# A Nanobody at the Strands of an Archaeal TRAM Domain

The starting design is a nanobody modeled against a TRAM domain-containing protein from a Thorarchaeota archaeon. Its three binding loops, CDR1, CDR2 and CDR3, meet a surface made largely of β-strands.

Target sequence, possibly one domain of the protein: MQKVITGQIVAADISSMGDKRYGYLGIETDDNEHIKIKVTAFTKYDTLDVGAKVKIVLESVGDEALLAAKNINNAISR

Starting nanobody: QVQLQESGGGLVQAGGSLRLSCATSTHLSDLLGVAWFRQAPGKEREFVAVLIIMDGKTDYANSVKNRFTISRDNAKNTVYLQMNSLKPEDTAVYYCAAAEYIIKKDIPEDYENWGQGTQVTVSS

This is the structural model for those sequences.
């Protein structure tokens, strides 16, 4: 199932293999939650930079508690 | 399942200091956050301090700000609470709590894992 959150990237533990990025992000949501999420080679993202305001589409990946990002998009409005 | 063991409680005179330890059964990097709560007799459990592991951010209850410091030693898988300028009103059982994937800092129900508690008594 997919969940959508908005918030700020506050920490990143991201590795690279060629053009692919994978690892984990720490997110502080607009609802004052702190969430650890997974970034996979399939994650489509505008940015992974700490400090970025983002909208994230999360999905379950076999491992029940840890959600993976499907999309990470800039949430800065114009 | 993460197991937590508090230590370092005891009896101390007002104005004194104590350091509490919370040893975890896992690497701290596997956790999202570790917090301290306390409960005095006849009172509800209250938030004291939290350390968010991934970004290193800390937060404190107003009643302990500038007197208490939360810190970590990754090699020992241990989180500390340094308590300075202790007051009789700091007397309580202090609990360590940990969350793996999501927390709201001061909400005890968001923490999956708890220690047994350690008594801190501050005499006047």
């Amino acid at each position: 199932m997919q969940k959508v959150i908005t918030g700020q990237i506050v920490a990143a533990d991201i590795s690279s293999m060629g053009d692919k990025r994978y690892g984990y992000l720490g997110i502080e949501t607009d609802d004052n939650e702190h969430i650890k999420i997974k970034v996979t080679a399939f994650t489509k993202y505008d940015t992974l930079d700490v400090g970025a305001k983002v909208k994230i589409v999360l999905e379950s990946v076999g491992d029940e508690a840890l959600l993976a990002a499907k999309n990470i998009n800039n949430a800065i409005s114009r | 399942q993460v197991q937590l063991q508090e230590s370092g409680g005891g009896l101390v005179q007002a104005g004194g200091s104590l350091r509490l330890s919370c040893a975890t059964s896992t690497h701290l990097s596997d956790l999202l956050g570790v917090a301290w709560f306390r409960q005095a007799p006849g009172k509800e459990r209250e938030f004291v301090a939290v350390l968010i592991i991934m970004d290193g951010k800390t937060d404190y209850a107003n009643s302990v700000k500038n007197r208490f410091t939360i810190s970590r030693d990754n090699a020992k898988n241990t989180v500390y609470l340094q308590m300075n300028s202790l007051k009789p009103e700091d007397t309580a059982v202090y609990y360590c709590a940990a969350a793996e994937y999501i927390i709201k800092k001061d909400i005890p129900e968001d923490y999956e894992n708890w220690g047994q508690g350690t008594q801190v008594t501050v005499s006047s």

Residues are numbered sequentially along each chain, rather than by an antibody scheme. All structures and binding effects described here are computed, and none has been checked by experiment.

CDR3 runs alongside a target strand, with its Y101 and I103 making backbone-to-backbone hydrogen bonds to target K36 and H34, respectively. In CDR2, M54 lies against target A11, Y24, L25, G26 and K36, while K57 forms a salt bridge with target E28. In CDR1, S29 makes a backbone hydrogen bond with target K36. The binder's L32, I52 and K105 all touch target H34.

Each step makes one or two substitutions in the template, meaning the best design so far, and is judged against it.

## CDR1 and its neighbors around target H34 and K36

Step 1 combines L32→V in CDR1 with D55→T in CDR2 and leaves predicted affinity about the same. Valine keeps leucine's contact with target H34 and also touches K36. Threonine rests on target V10, as aspartate did. A smaller aliphatic group at 32 and an uncharged one at 55 seem acceptable together, but the starting design remains the template.

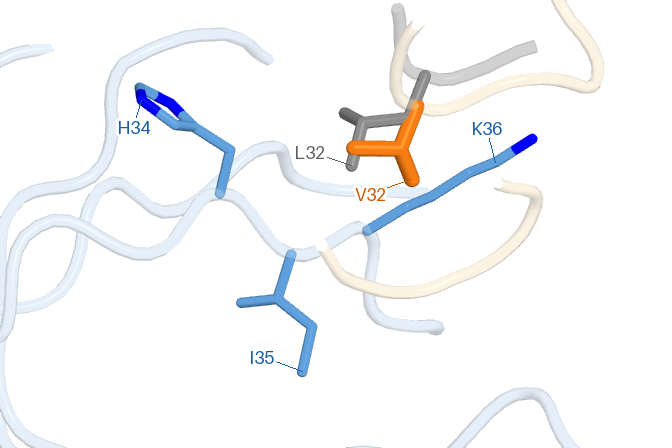
Binder L32→V beside target H34, I35 and K36, with the old side chain in gray, the new one in orange and target residues in blue, as in all the close-ups. Each close-up shows one of several predicted models, with close polar atoms joined by dashes; the discussion ignores those that don't recur across predictions.

In step 2, L32→F underperforms in silico. Leucine sits against target H34, whereas the phenylalanine variant cannot be placed reliably on the target. Since valine is accommodated, the space may suit a modest aliphatic side chain better than a broad, rigid ring.

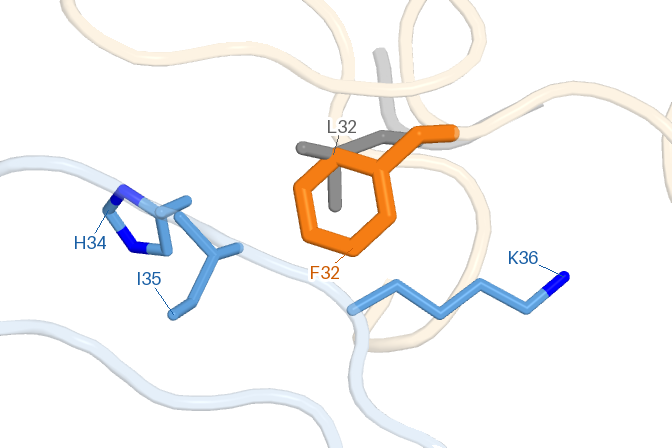
Binder L32→F with target H34, I35 and K36.

Step 3, D30→N in CDR1, makes no appreciable difference in silico. Both side chains only graze target K36, although binder M54 gains a contact with target A12. Removing a negative charge near a lysine could be costly, but this pair is probably too loosely associated to matter. The template is unchanged.

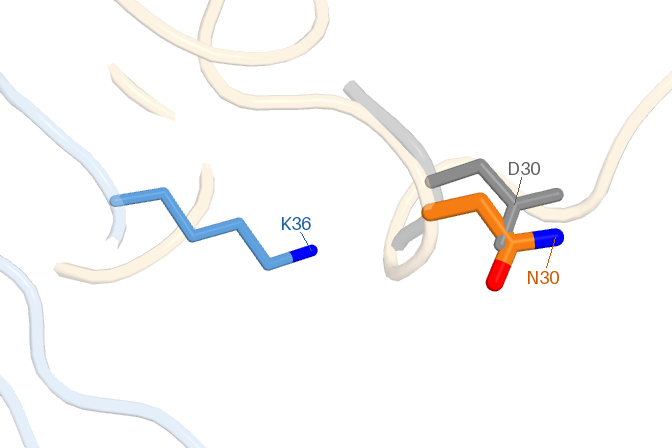
Binder D30→N near target K36.

The pairing of L32→P with I52→L in step 4 is expected to reduce affinity. Both original residues contact target H34, and the variant has no dependable binding geometry. Proline could distort CDR1, and leucine branches at a different carbon from isoleucine, but the two effects cannot be separated.

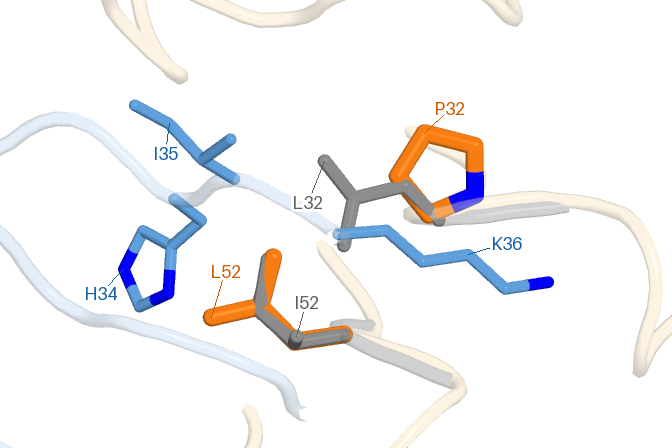
Binder L32→P and I52→L, laid onto the earlier design's pose, with target H34, I35 and K36.

## CDR2 and CDR3 across the strand surface

Step 5 introduces I52→G and Y101→M, and the variant underperforms in silico. Glycine removes the side chain that meets target H34, while methionine replaces the ring lying on target loop residues A65 and L66 with a flexible chain. No convincing complex emerges, and either loss could be responsible.

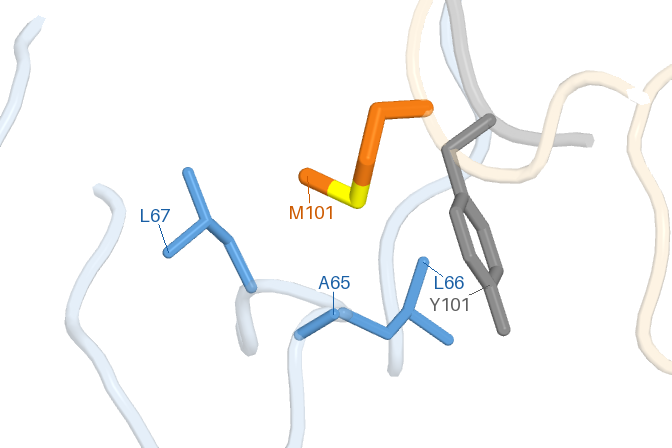
Binder Y101→M with target A65, L66 and L67.

With I52→Y and D55→Y, step 6 performs on a par with the template in silico. Y52 still contacts target H34, and Y55 reaches H34 while keeping the contact with target V10. Elsewhere, binder D110 comes close to the similarly charged target E33. There appears to be room for two rings here, though they bring no net benefit and are not kept.

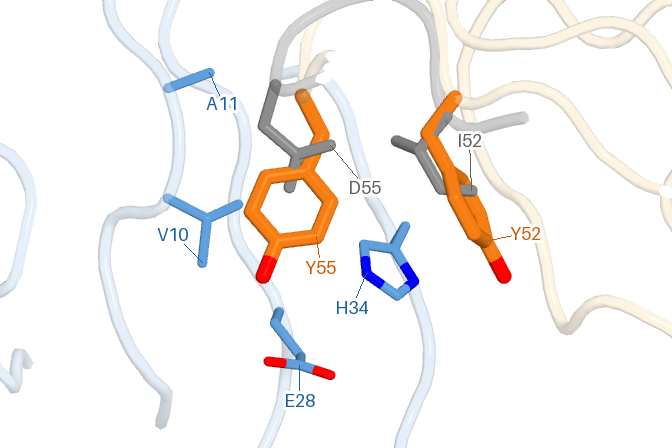
Binder D55→Y and I52→Y with target V10, A11, E28 and H34.

Step 7 makes I52→D alone, which is expected to reduce affinity. The isoleucine contact with target H34 gives way to an uncertain placement of the whole nanobody. A carboxylate is costly to shield from water, and it may be especially unwelcome on a face that already carries target E28 and E33.

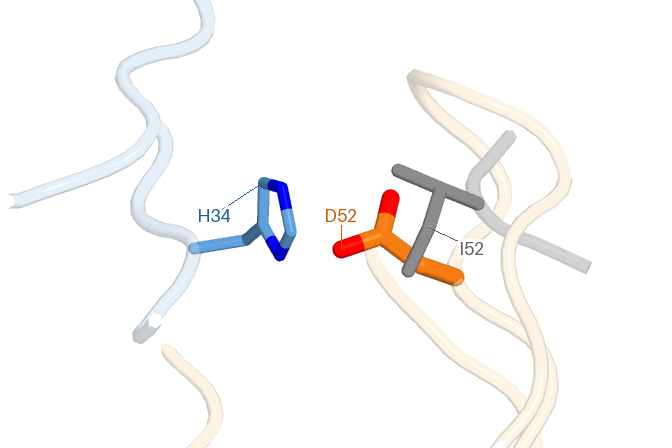
Binder I52→D beside target H34.

In step 8, M54→E together with I102→P underperforms in silico. The template's M54 fills a largely nonpolar patch around target A11, Y24, L25 and G26, and its I102 lies on target E33 and I35. The variant has no reliable pose. Glutamate would bring charge into that patch, and proline would constrain the CDR3 backbone where it pairs with the target, so both are plausible causes.

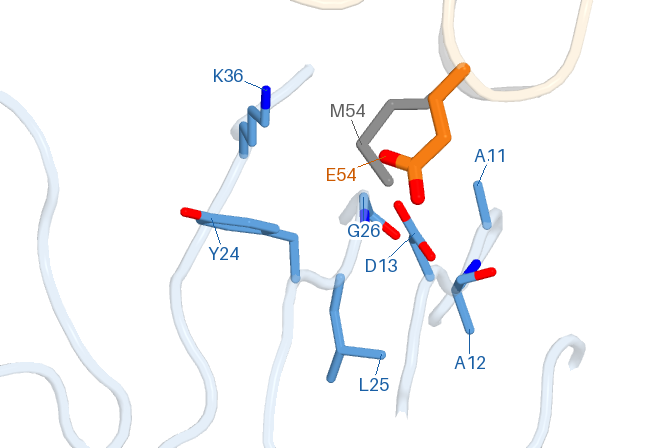
Binder M54→E, laid onto the earlier design's pose, with target A11, A12, D13, Y24, L25, G26 and K36.

Step 9 joins D55→S with Y101→F and is expected to enhance affinity. Serine stays on target V10. Phenylalanine preserves both the backbone bond to target K36 and the packing on A65 and L66, while binder M54 adds a contact with target A12. Shedding a charge and a hydroxyl beside nonpolar residues may make burial easier, but the nearly identical contacts do not show which substitution helps. Both enter the template.

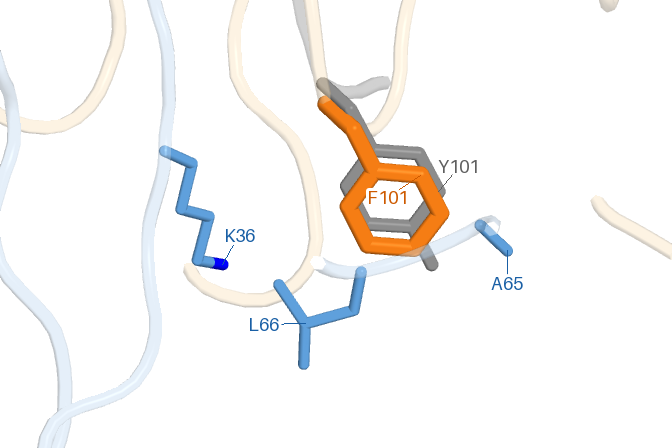
Binder Y101→F with target K36, A65 and L66.

Step 10, I52→N with I103→F, outperforms the new template in silico by a wide margin. Both positions face target H34. Asparagine replaces a nonpolar contact with a hydrogen bond, and phenylalanine keeps the backbone bond while adding side-chain packing. Histidine suits such a combination because its ring offers both polar nitrogens and a flat surface.

The surroundings also shift. Binder L32 now touches target K36, and binder K104 hydrogen-bonds to the backbone of target D31 and contacts target N32. Binder S29 loses its bond to target K36, and M54 leaves target A12. The gain belongs to the pair of substitutions, and both are carried forward.

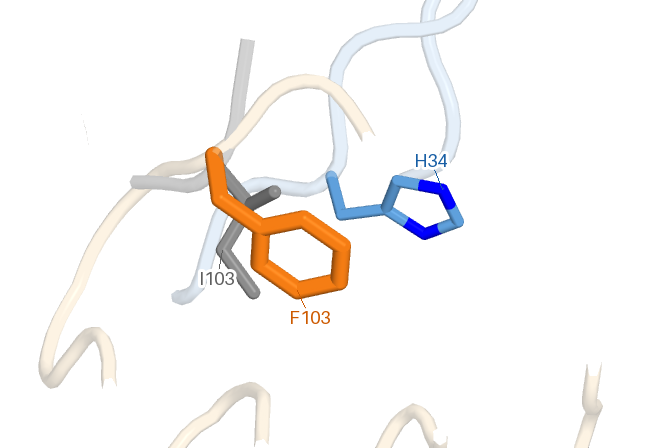
Binder I103→F beside target H34.

## The CDR3 strand and its CDR2 flank

In step 11, F101→Y and F103→M are expected to reduce affinity sharply. Both residues retain their backbone bonds, Y101 still lies on target A65 and L66, and methionine still touches target H34. However, binder L32 loses target K36, and the salt bridge from binder K57 to target E28 disappears. Methionine may support the histidine less well than a ring does, but the restored hydroxyl at 101 could also contribute.

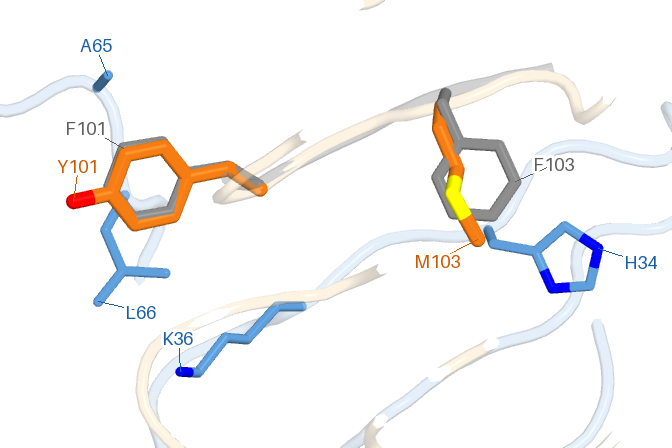
Binder F101→Y and F103→M with target H34, K36, A65 and L66.

Step 12 makes F101→W, which underperforms in silico. Tryptophan keeps the backbone bond to target K36 and the contact with L66, but it leaves A65 and packs against Y24 and K36. Binder D30 also gains a backbone hydrogen bond with target K36. These additions do not translate into better predicted binding, perhaps because the larger ring fits the A65–L66 loop less well.

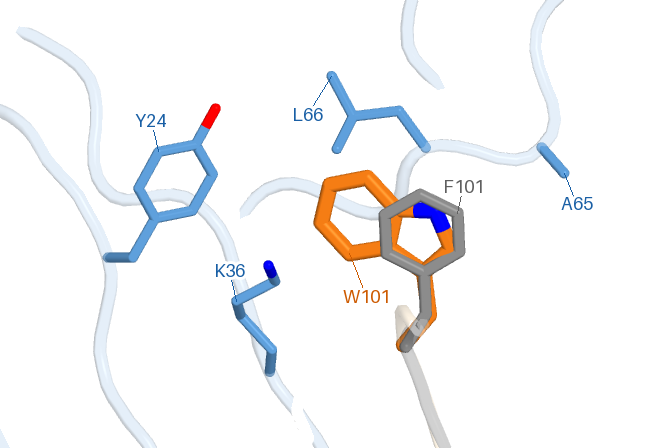
Binder F101→W with target Y24, K36, A65 and L66.

Step 13 reverts two residues, F101→Y and F103→I, and underperforms markedly in silico. In the template, these phenylalanines cover target A65, L66 and H34; without them, the binding geometry becomes uncertain. Both replacements are accommodated in the starting design, which suggests that their effect depends on the other residues present, now including binder N52 and S55.

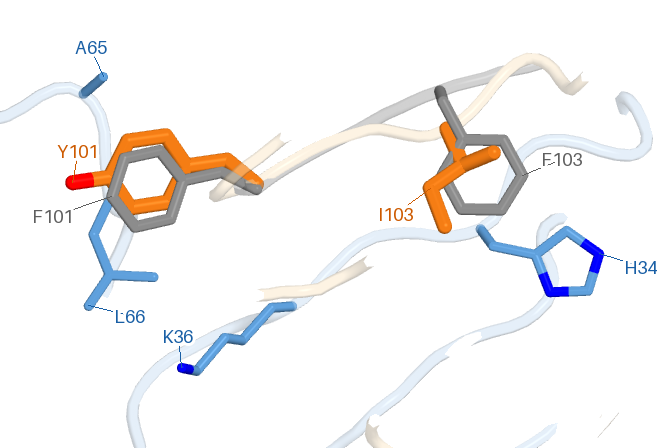
Binder F101→Y and F103→I with target H34, K36, A65 and L66.

A large reduction in affinity is expected from step 14, which combines N52→L and F103→Y. Leucine cannot make asparagine's hydrogen bond to target H34, and tyrosine adds a hydroxyl to the ring that packs on the same histidine. No trustworthy complex results. Because both partners of H34 change together, this does not establish how tyrosine alone would fare.

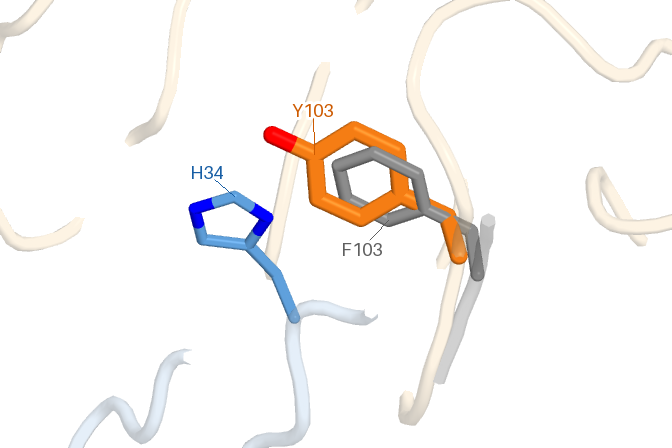
Binder F103→Y beside target H34.

In step 15, I102→P is likewise expected to reduce affinity greatly. Isoleucine contacts target I35 in the template, and the proline variant lacks a well-defined pose. Position 102 lies between the two binder residues that pair with the target backbone, so proline's restricted geometry probably disrupts the strand. This substitution could also account for the loss in step 8, leaving the effect of M54→E unresolved.

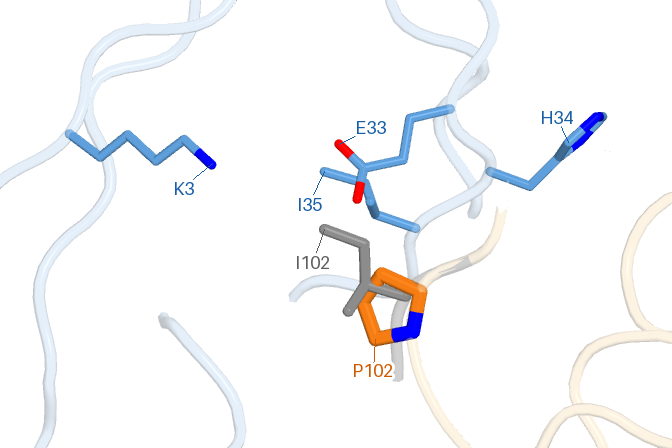
Binder I102→P with target K3, E33, H34 and I35.

Step 16, K57→Q in CDR2, roughly matches the template in silico and is not adopted. The salt bridge with target E28 is replaced by glancing contacts with target V10, E28 and H34. That ion pair seems to contribute little, so its disappearance is unlikely to explain the large loss in step 11.

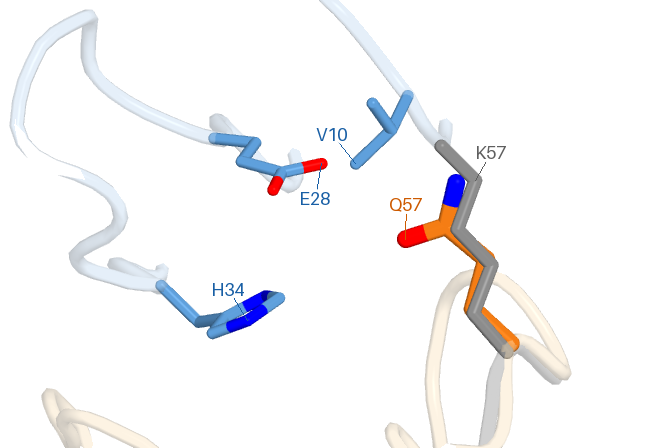
Binder K57→Q with target V10, E28 and H34.

Made alone in step 17, F103→I underperforms severely in silico. Phenylalanine provides both backbone bonding and ring packing at target H34, whereas the isoleucine variant cannot be positioned with confidence. This isolates F103 as important in a template containing N52, and it is enough to explain step 13. Whether N52 is beneficial by itself remains unknown.

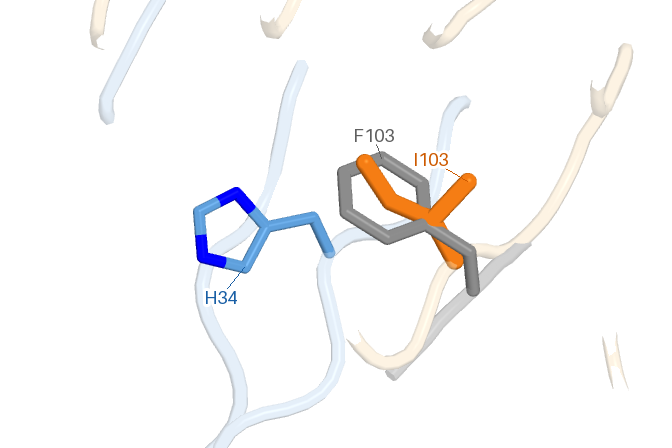
Binder F103→I beside target H34.

Step 18 pairs S55→T with F101→L and is expected to reduce affinity. Threonine stays on target V10, and leucine keeps the backbone bond to target K36 and the contacts with A65 and L66. Binder K57 loses its salt bridge to target E28, which step 16 suggests is minor. Leucine may cover the loop less effectively than a flat ring, although the contacts do not settle this and threonine may share the cost.

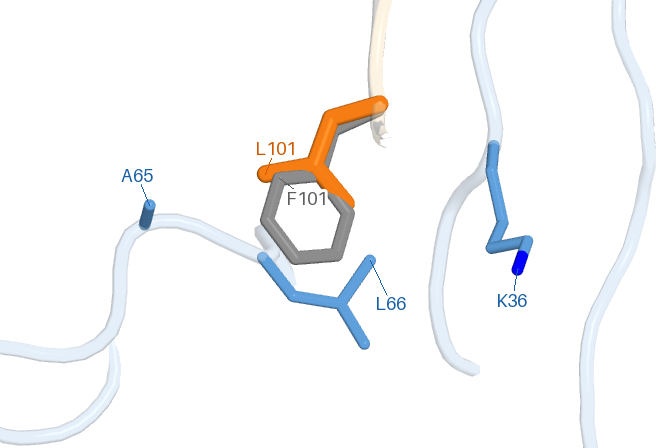
Binder F101→L with target K36, A65 and L66.

With I102→R, step 19 outperforms the template in silico. Isoleucine touches only target I35, whereas arginine packs on both I35 and E33 and forms a salt bridge with E33. Binder K104 also gains a salt bridge with target D31 while losing its contact with target N32. Arginine's long stem can preserve nonpolar packing as its charged tip reaches the acid, apparently outweighing its proximity to positively charged target K3. The substitution is kept.

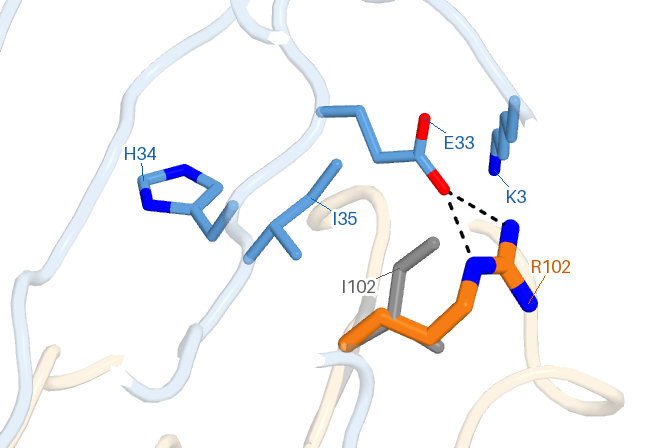
Binder I102→R with target K3, E33, H34 and I35.

## The assembled interface

The best design overall comes from step 19 and carries I52→N, D55→S, Y101→F, I102→R and I103→F. It far outperforms the starting nanobody in silico, and its interface is modeled with confidence.

Final nanobody: QVQLQESGGGLVQAGGSLRLSCATSTHLSDLLGVAWFRQAPGKEREFVAVLNIMSGKTDYANSVKNRFTISRDNAKNTVYLQMNSLKPEDTAVYYCAAAEFRFKKDIPEDYENWGQGTQVTVSS

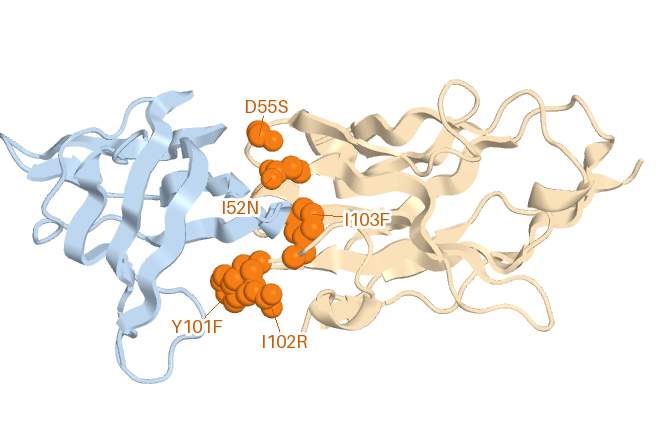
The whole final complex, with the target in pale blue, the binder in pale orange and side chains that differ from the start as orange spheres.

The predictions favor a binder whose residues 101 to 103 run as a strand alongside the target, bonding to the backbone at K36 and H34. Phenylalanine at 103 has the clearest support, packing on target H34 while the neutral, polar N52 hydrogen-bonds to it. Phenylalanine also suits position 101 over target A65 and L66. Arginine at 102 and lysine at 104 complement the acidic target residues E33 and D31.

Around this core, the favored design keeps a modest aliphatic residue at 32 against target H34, I35 and K36. It also retains M54 in the patch around target A11 and Y24, although that methionine is never varied alone. Binder positions 30, 55 and 57 appear more permissive, with serine kept at 55 beside target V10.

The predictions argue against proline at 102, aspartate at 52, phenylalanine at 32, tryptophan at 101, and a return to isoleucine at 103 when N52 is present.